# Nanobody design against a Bosea HicB family antitoxin

The target was the type II toxin-antitoxin system HicB family antitoxin from unclassified Bosea.

Target sequence: MPRVIALIHQSAGVFGISFPDFPGCLCSADSLDETLRRGTRALTRHVAAMVADGLAIPAPRPLAALRTAPDFAEDIAEAVRIVAVDLPVPEPRPFAPAGAARIGLGWH

Starting nanobody (VHH), numbered sequentially along the chain: QWQLVESGGGLVQAGGSLRLSCTASGFTLSDYNVGWYRQTAGNEREWVAFILKTGFTFYADSVKGRFTISRDNAKNTVYLQMNSLKPEDTAVYYCAATDDDGSAYPSLMRYWGQGTPVTVSS

All structures and outcomes here were predicted by computation, and none was checked by experiment.

## 1. D100->N + L108->V

D100->N + L108->V, both in CDR3, was predicted to be tolerated, with no gain over the starting design. The neutral N100 gave up a salt bridge to target R45, while position 108 exchanged a faint contact with target R45 for one with A49. That salt bridge appeared dispensable, and the starting sequence remained the working design.

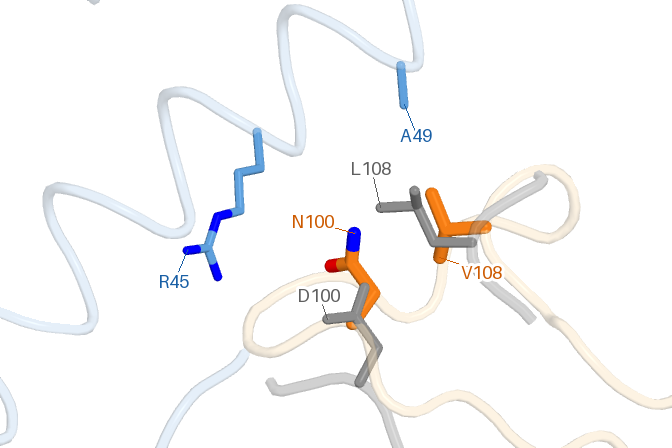
D100->N + L108->V beside target R45 and A49, with old side chains gray, new ones orange and target residues blue. Dashes in these pictures mark polar contacts in a single prediction; a bond that most other predictions lack is treated as absent in the text.

## 2. G102->D

G102->D in CDR3 was computed to be neutral and was not kept. The glycine had formed a backbone hydrogen bond with target L26, whereas the aspartate only grazed target L26, C27 and R38. The added acid formed no salt bridge despite the nearby arginine.

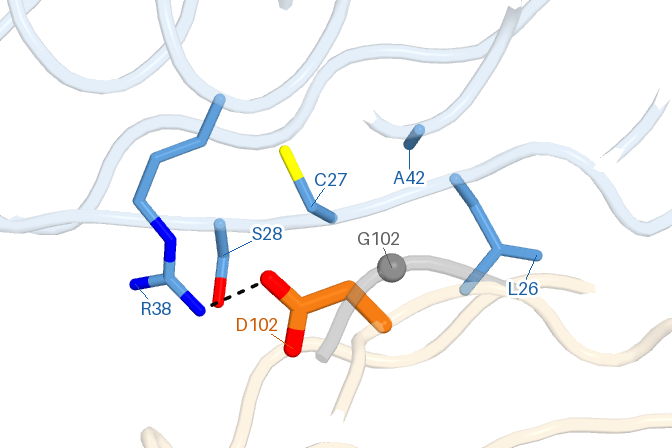
G102->D with target L26, C27, S28, R38 and A42.

## 3. T54->K

T54->K in CDR2 came out level in the prediction, so threonine stayed. Both residues rested against target V14 and S28. Lysine lost the hydrogen bond to S28 but reached target A29 and formed a salt bridge with D30. These changes may have offset each other, and exposed salt bridges often contribute little.

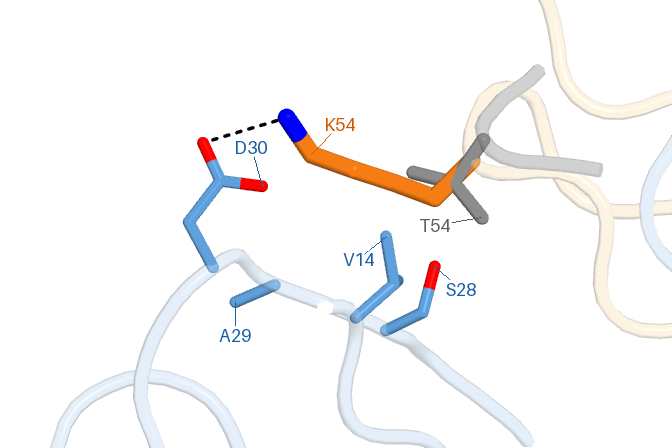
T54->K with target V14, S28, A29 and D30.

## 4. F56->H + D100->W + D101->T + Y105->W

F56->H + D100->W + D101->T + Y105->W was computed to be unfavorable and was discarded. In CDR2, F56 had covered target H9, Q10, S11, V14, F15, G16 and S28, but histidine merely brushed V14. In CDR3, W100 and T101 gave up salt bridges to target R45 and R38, respectively, while W105 kept most of the tyrosine's contacts. Uncovering the target's strands was a plausible cause, though no mutation was isolated.

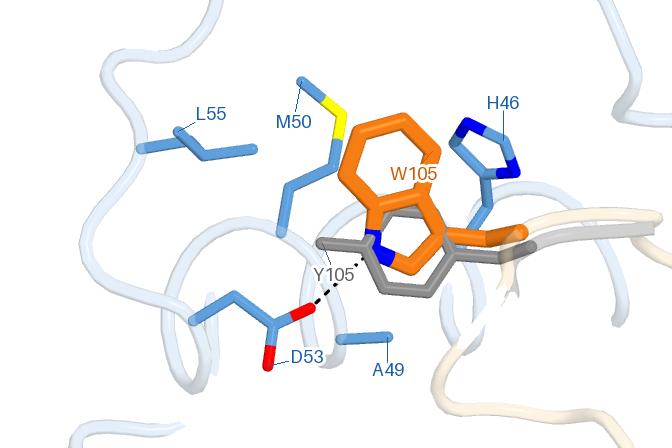
Y105->W with target H46, A49, M50, D53 and L55.

## 5. Y105->G

The predicted effect of Y105->G in CDR3 was negative, and tyrosine was retained. Its side chain had lain against target H46, A49, M50, D53 and L55 and hydrogen-bonded to D53. Glycine made no lasting contact, suggesting that this largely helical patch needed a side chain to cover it.

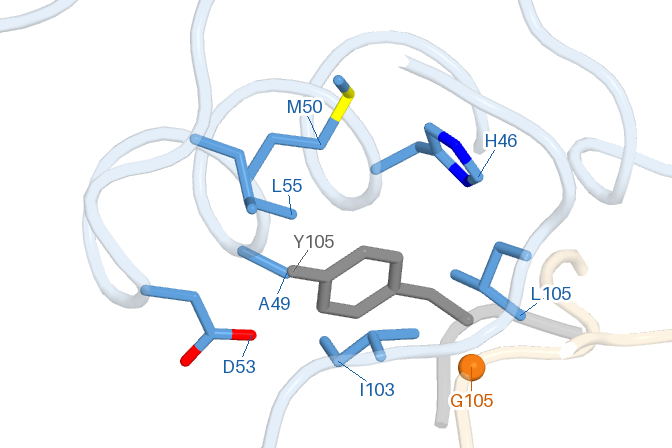
Y105->G with target residues including H46, A49, M50, D53 and L55.

## 6. T98->G

T98->G in CDR3 was predicted to be advantageous and entered the working design. Neither residue contacted the target steadily, but the binder shifted its position. Binder D100 switched its salt bridge from target R45 to R38, binder D101 lost its bridge to R38, and binder L108 settled against R45. The benefit was probably indirect, with glycine's backbone freedom letting the loop sit differently.

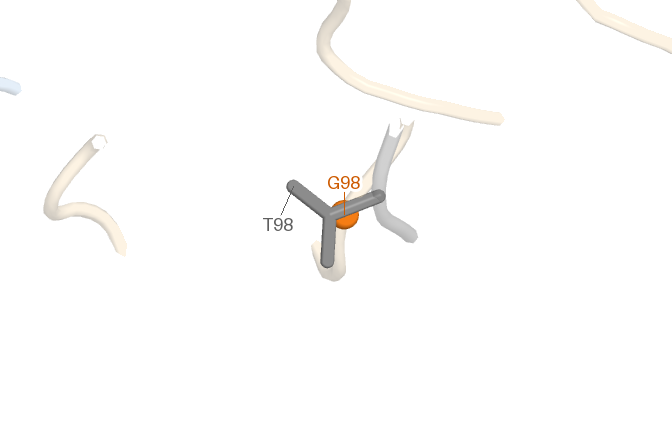
T98->G, with no target residue near enough to be drawn.

## 7. Y105->G

Repeated on the new working design, Y105->G came out behind in the prediction and was dropped. The tyrosine's packing and hydrogen bond gave way to glancing contacts with target G24, H46 and W107. The binder moved, bringing its P106 against target W107, which apparently did not make up for the missing ring.

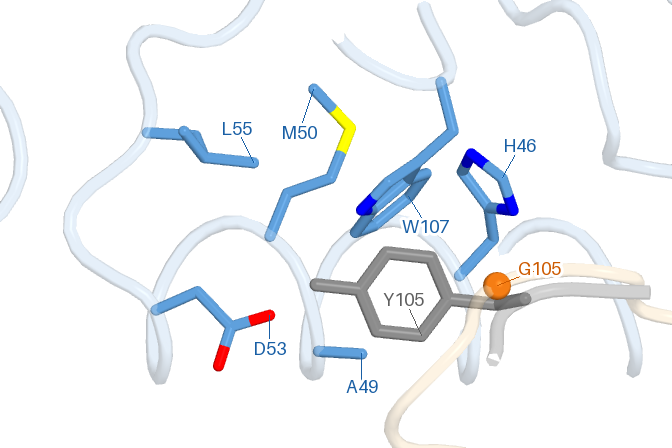
Y105->G with target H46, A49, M50, D53, L55 and W107.

## 8. Y105->D

Y105->D was predicted to be severely damaging and was rejected. Aspartate lost the tyrosine's contacts and placed a negative charge near target D53. Other contacts also disappeared, including the salt bridge from binder D100 to target R38. Repulsion on top of lost packing could explain why the penalty exceeded that of glycine.

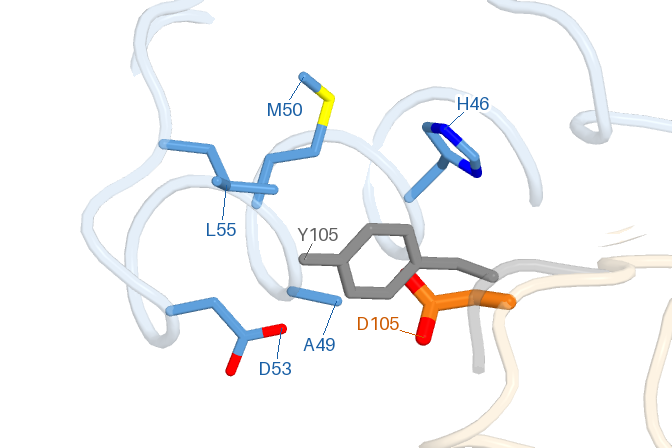
Y105->D with target H46, A49, M50, D53 and L55.

## 9. Y105->I

Y105->I was predicted to be tolerated, leaving the working design unchanged. Isoleucine still covered target H46, A49 and M50. It lost the contacts with target L55 and D53, but binder S107 picked up a hydrogen bond to D53. Alongside the glycine and aspartate variants, this suggested that hydrophobic bulk mattered more here than aromaticity.

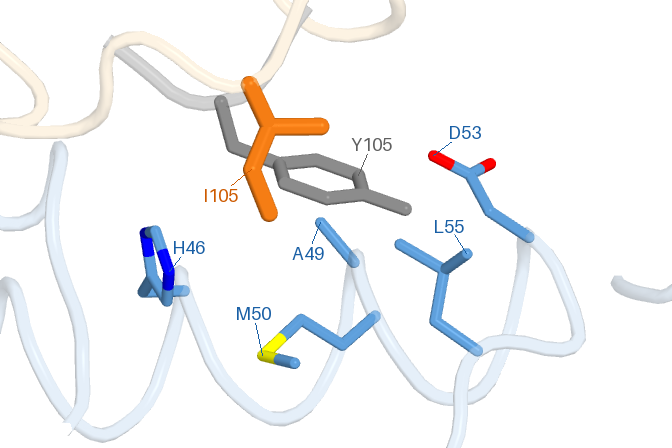
Y105->I with target H46, A49, M50, D53 and L55.

## 10. D100->G

D100->G in CDR3 made no appreciable difference to the prediction and was not adopted. A salt bridge with target R38 was replaced by a marginal contact with target R45. As in variant 1, the charge at this position seemed expendable.

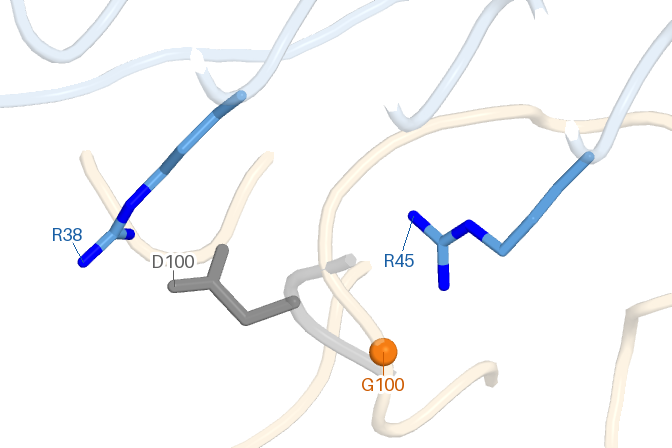
D100->G with target R38 and R45.

## 11. S103->N + L108->N

The CDR3 pair S103->N + L108->N was computed to be unfavorable and was set aside. Binder N103 preserved the hydrogen bonds to target L26 and H46 and added one to the backbone of A42, but lost serine's close fit against H46. Binder L108 had rested on target R45 and A49, whereas N108 only skimmed R45. Lost packing may have outweighed the new bond, although either mutation could have been responsible.

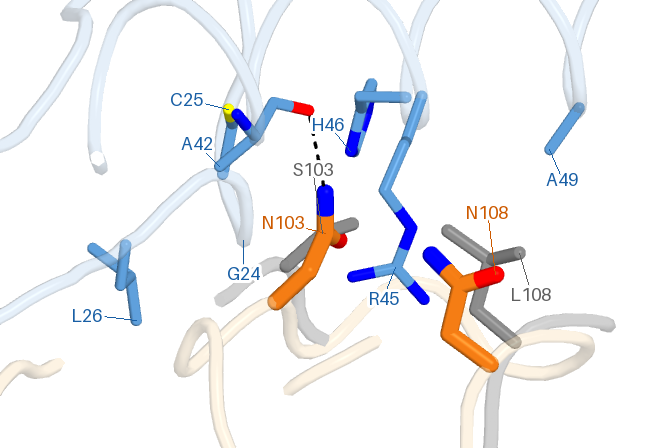
S103->N + L108->N with target residues including L26, A42, R45, H46 and A49.

## 12. F58->Y + D99->P

F58->Y + D99->P came out ahead in the prediction, and both mutations were carried forward. In CDR2, Y58 stayed over target G16, S18 and L26 and added hydrogen bonds to the backbone of G16 and I17. Position 99 in CDR3 had no stable target contact before or after, but neighboring D100 gained a backbone hydrogen bond to target R38. The new hydroxyl, a proline-stiffened loop or both could have helped.

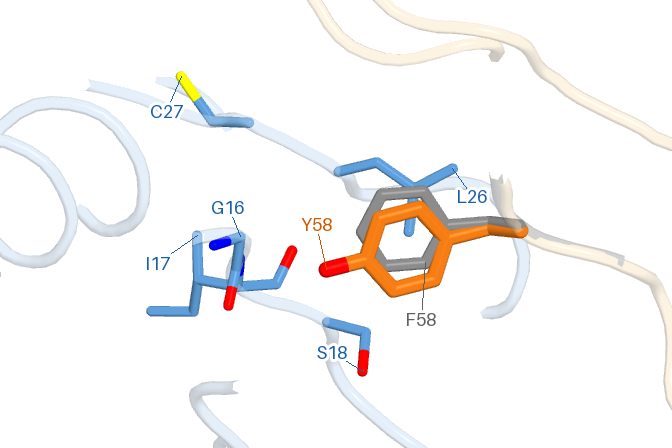
F58->Y with target G16, I17, S18, L26 and C27.

## 13. L52->F

The predicted effect of L52->F in CDR2 was positive, and it joined the working design. Leucine had contacted target C27 and S28, and phenylalanine extended that coverage to L26. Binder T54 also reached target A29. The larger, flat ring probably made better use of the hydrophobic surface on this strand.

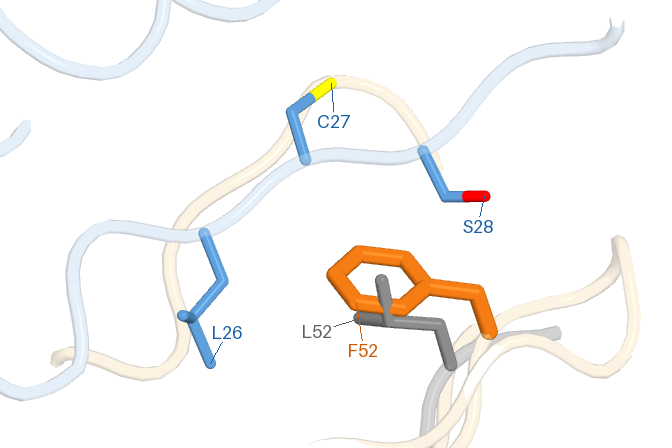
L52->F with target L26, C27 and S28.

## 14. K53->R + Y58->F

K53->R + Y58->F, both in CDR2, was computed to be neutral and was not retained. Neither lysine nor arginine at 53 engaged the target consistently. F58 lost the hydrogen bonds to the target backbone but still lay across G16, I17, S18 and L26. The hydroxyl thus looked unnecessary, hinting that D99->P had mattered in variant 12, though neither variant separated its mutations.

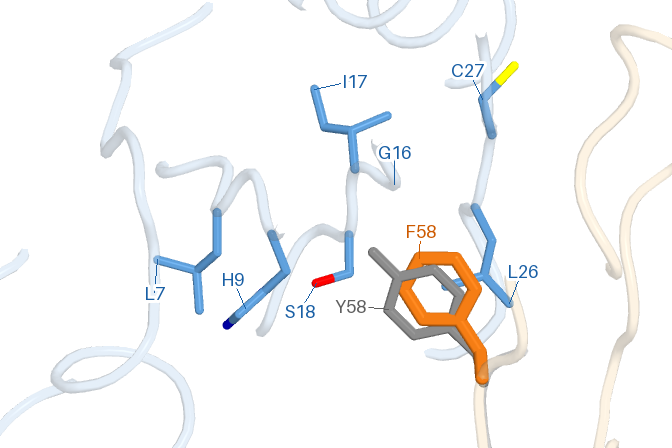
Y58->F with target residues including G16, I17, S18 and L26.

## 15. G102->L + Y105->G

G102->L + Y105->G in CDR3 came out far behind in the prediction and was discarded. L102 pressed against target R45, where glycine had made only light contact. G105 left the patch from target H46 to L55 uncovered and scarcely reached G24. Removing the tyrosine had already been unfavorable alone, and the larger penalty here might have reflected the bulky leucine or the changed working design.

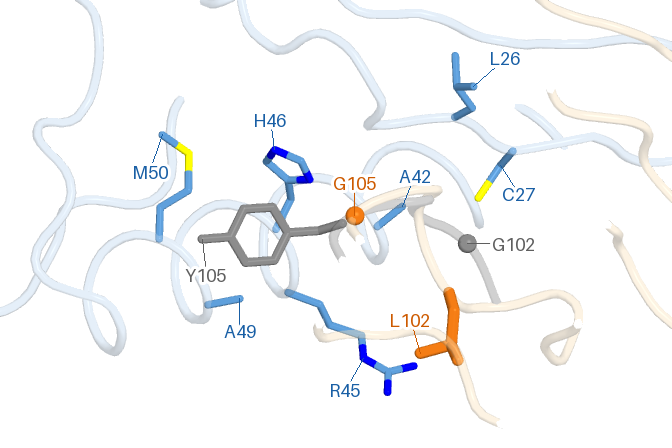
G102->L + Y105->G with target L26, C27, A42, R45, H46, A49 and M50.

## 16. F56->R

F56->R in CDR2 was predicted to be damaging, so phenylalanine stayed. The ring had spanned target H9, Q10, S11, V14, F15 and G16, while arginine met only G16 and S28. A flexible, charged chain seemed a poor match for this strand surface. The smaller, polar histidine in variant 4 had also failed to cover it.

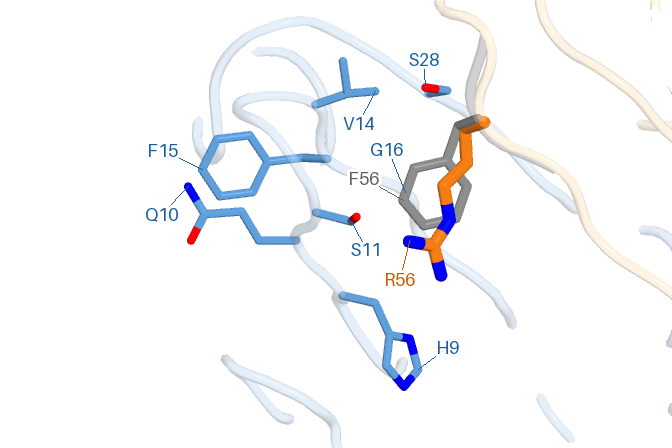
F56->R with target H9, Q10, S11, V14, F15, G16 and S28.

## 17. F52->I

F52->I in CDR2 was computed to be strongly unfavorable and was rejected. Like the original leucine, isoleucine contacted target C27 and S28 but missed L26. Binder W47 also lost contact with L26, and binder Y58 lost its hydrogen bond to target G16. New hydrogen bonds from binder K64 and G102 did not compensate. Beyond removing the ring, the beta-branched side chain may have disturbed its neighbors.

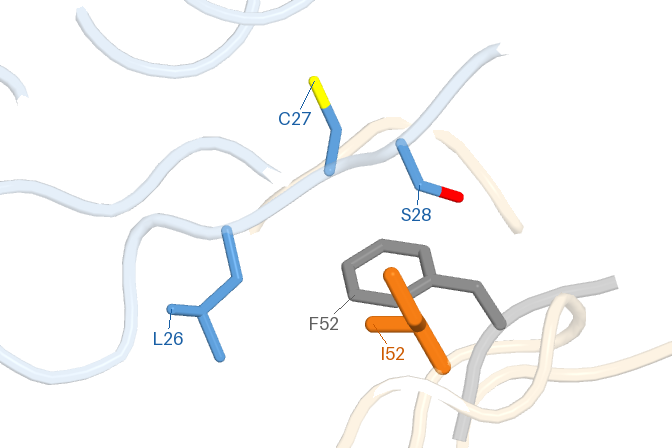
F52->I with target L26, C27 and S28.

## 18. N33->D + K53->R + Y58->F + G102->S

N33->D + K53->R + Y58->F + G102->S was predicted to be advantageous and became the working design. Position 33 in CDR1 still made no steady target contact, and binder R53 approached the like-charged target R38. Binder F58 kept its packing without the tyrosine's hydrogen bonds, and S102 only brushed target R45. These contacts did not explain the gain.

Elsewhere, binder D101 moved a salt bridge from target R45 to R38, while the backbone hydrogen bond of binder D100 moved the opposite way. Since K53->R + Y58->F had been neutral, N33->D, G102->S or their interplay with that pair probably helped, perhaps by resettling CDR3.

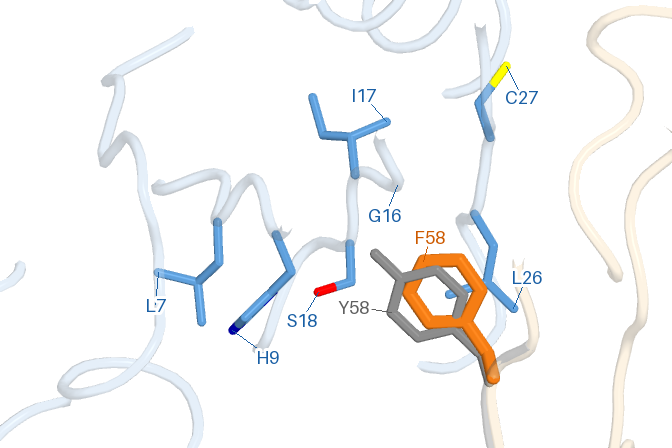
Y58->F with target L7, H9, G16, I17, S18, L26 and C27.

## Final design and target preferences

Variant 18 was the best design overall and came out far ahead of the start in the prediction, with a confidently modelled interface. It carried N33->D + L52->F + K53->R + T98->G + D99->P + G102->S.

Final sequence: QWQLVESGGGLVQAGGSLRLSCTASGFTLSDYDVGWYRQTAGNEREWVAFIFRTGFTFYADSVKGRFTISRDNAKNTVYLQMNSLKPEDTAVYYCAAGPDDSSAYPSLMRYWGQGTPVTVSS

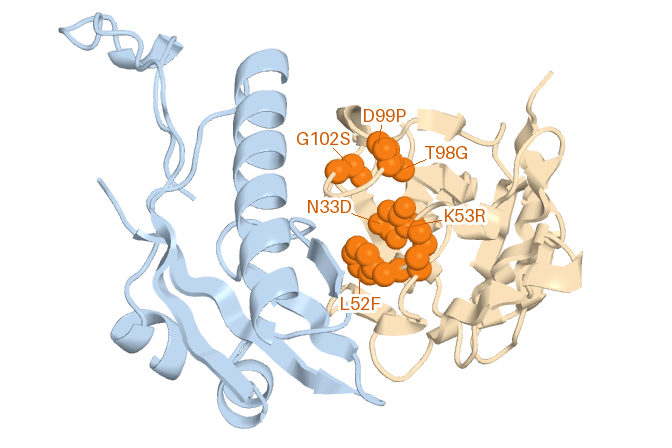
The whole final complex, with the target pale blue, the binder pale orange and side chains that differ from the start as orange spheres.

The predictions favored aromatic CDR2 residues over the target's strands: F52 against L26 to S28, F56 across H9 to S11 and V14 to G16, and phenylalanine or tyrosine at 58 over G16 to S18. Framework W47, which was never varied, covered target P23, G24 and L26. On the target's helix, they favored a bulky hydrophobic residue at binder 105, either tyrosine or isoleucine, and possibly leucine at 108.

Within CDR3, glycine at 98 was favored without contacting the target, while P99 and S102 were favored only in combinations, as was D33 in CDR1. Binder D100 and D101 paired with target R38, and D101 also with R41, although the charge at 100 had been dispensable when tested. The changes to avoid, according to the predictions, were glycine or especially aspartate at binder 105, isoleucine at 52, and charged or polar replacements for F56.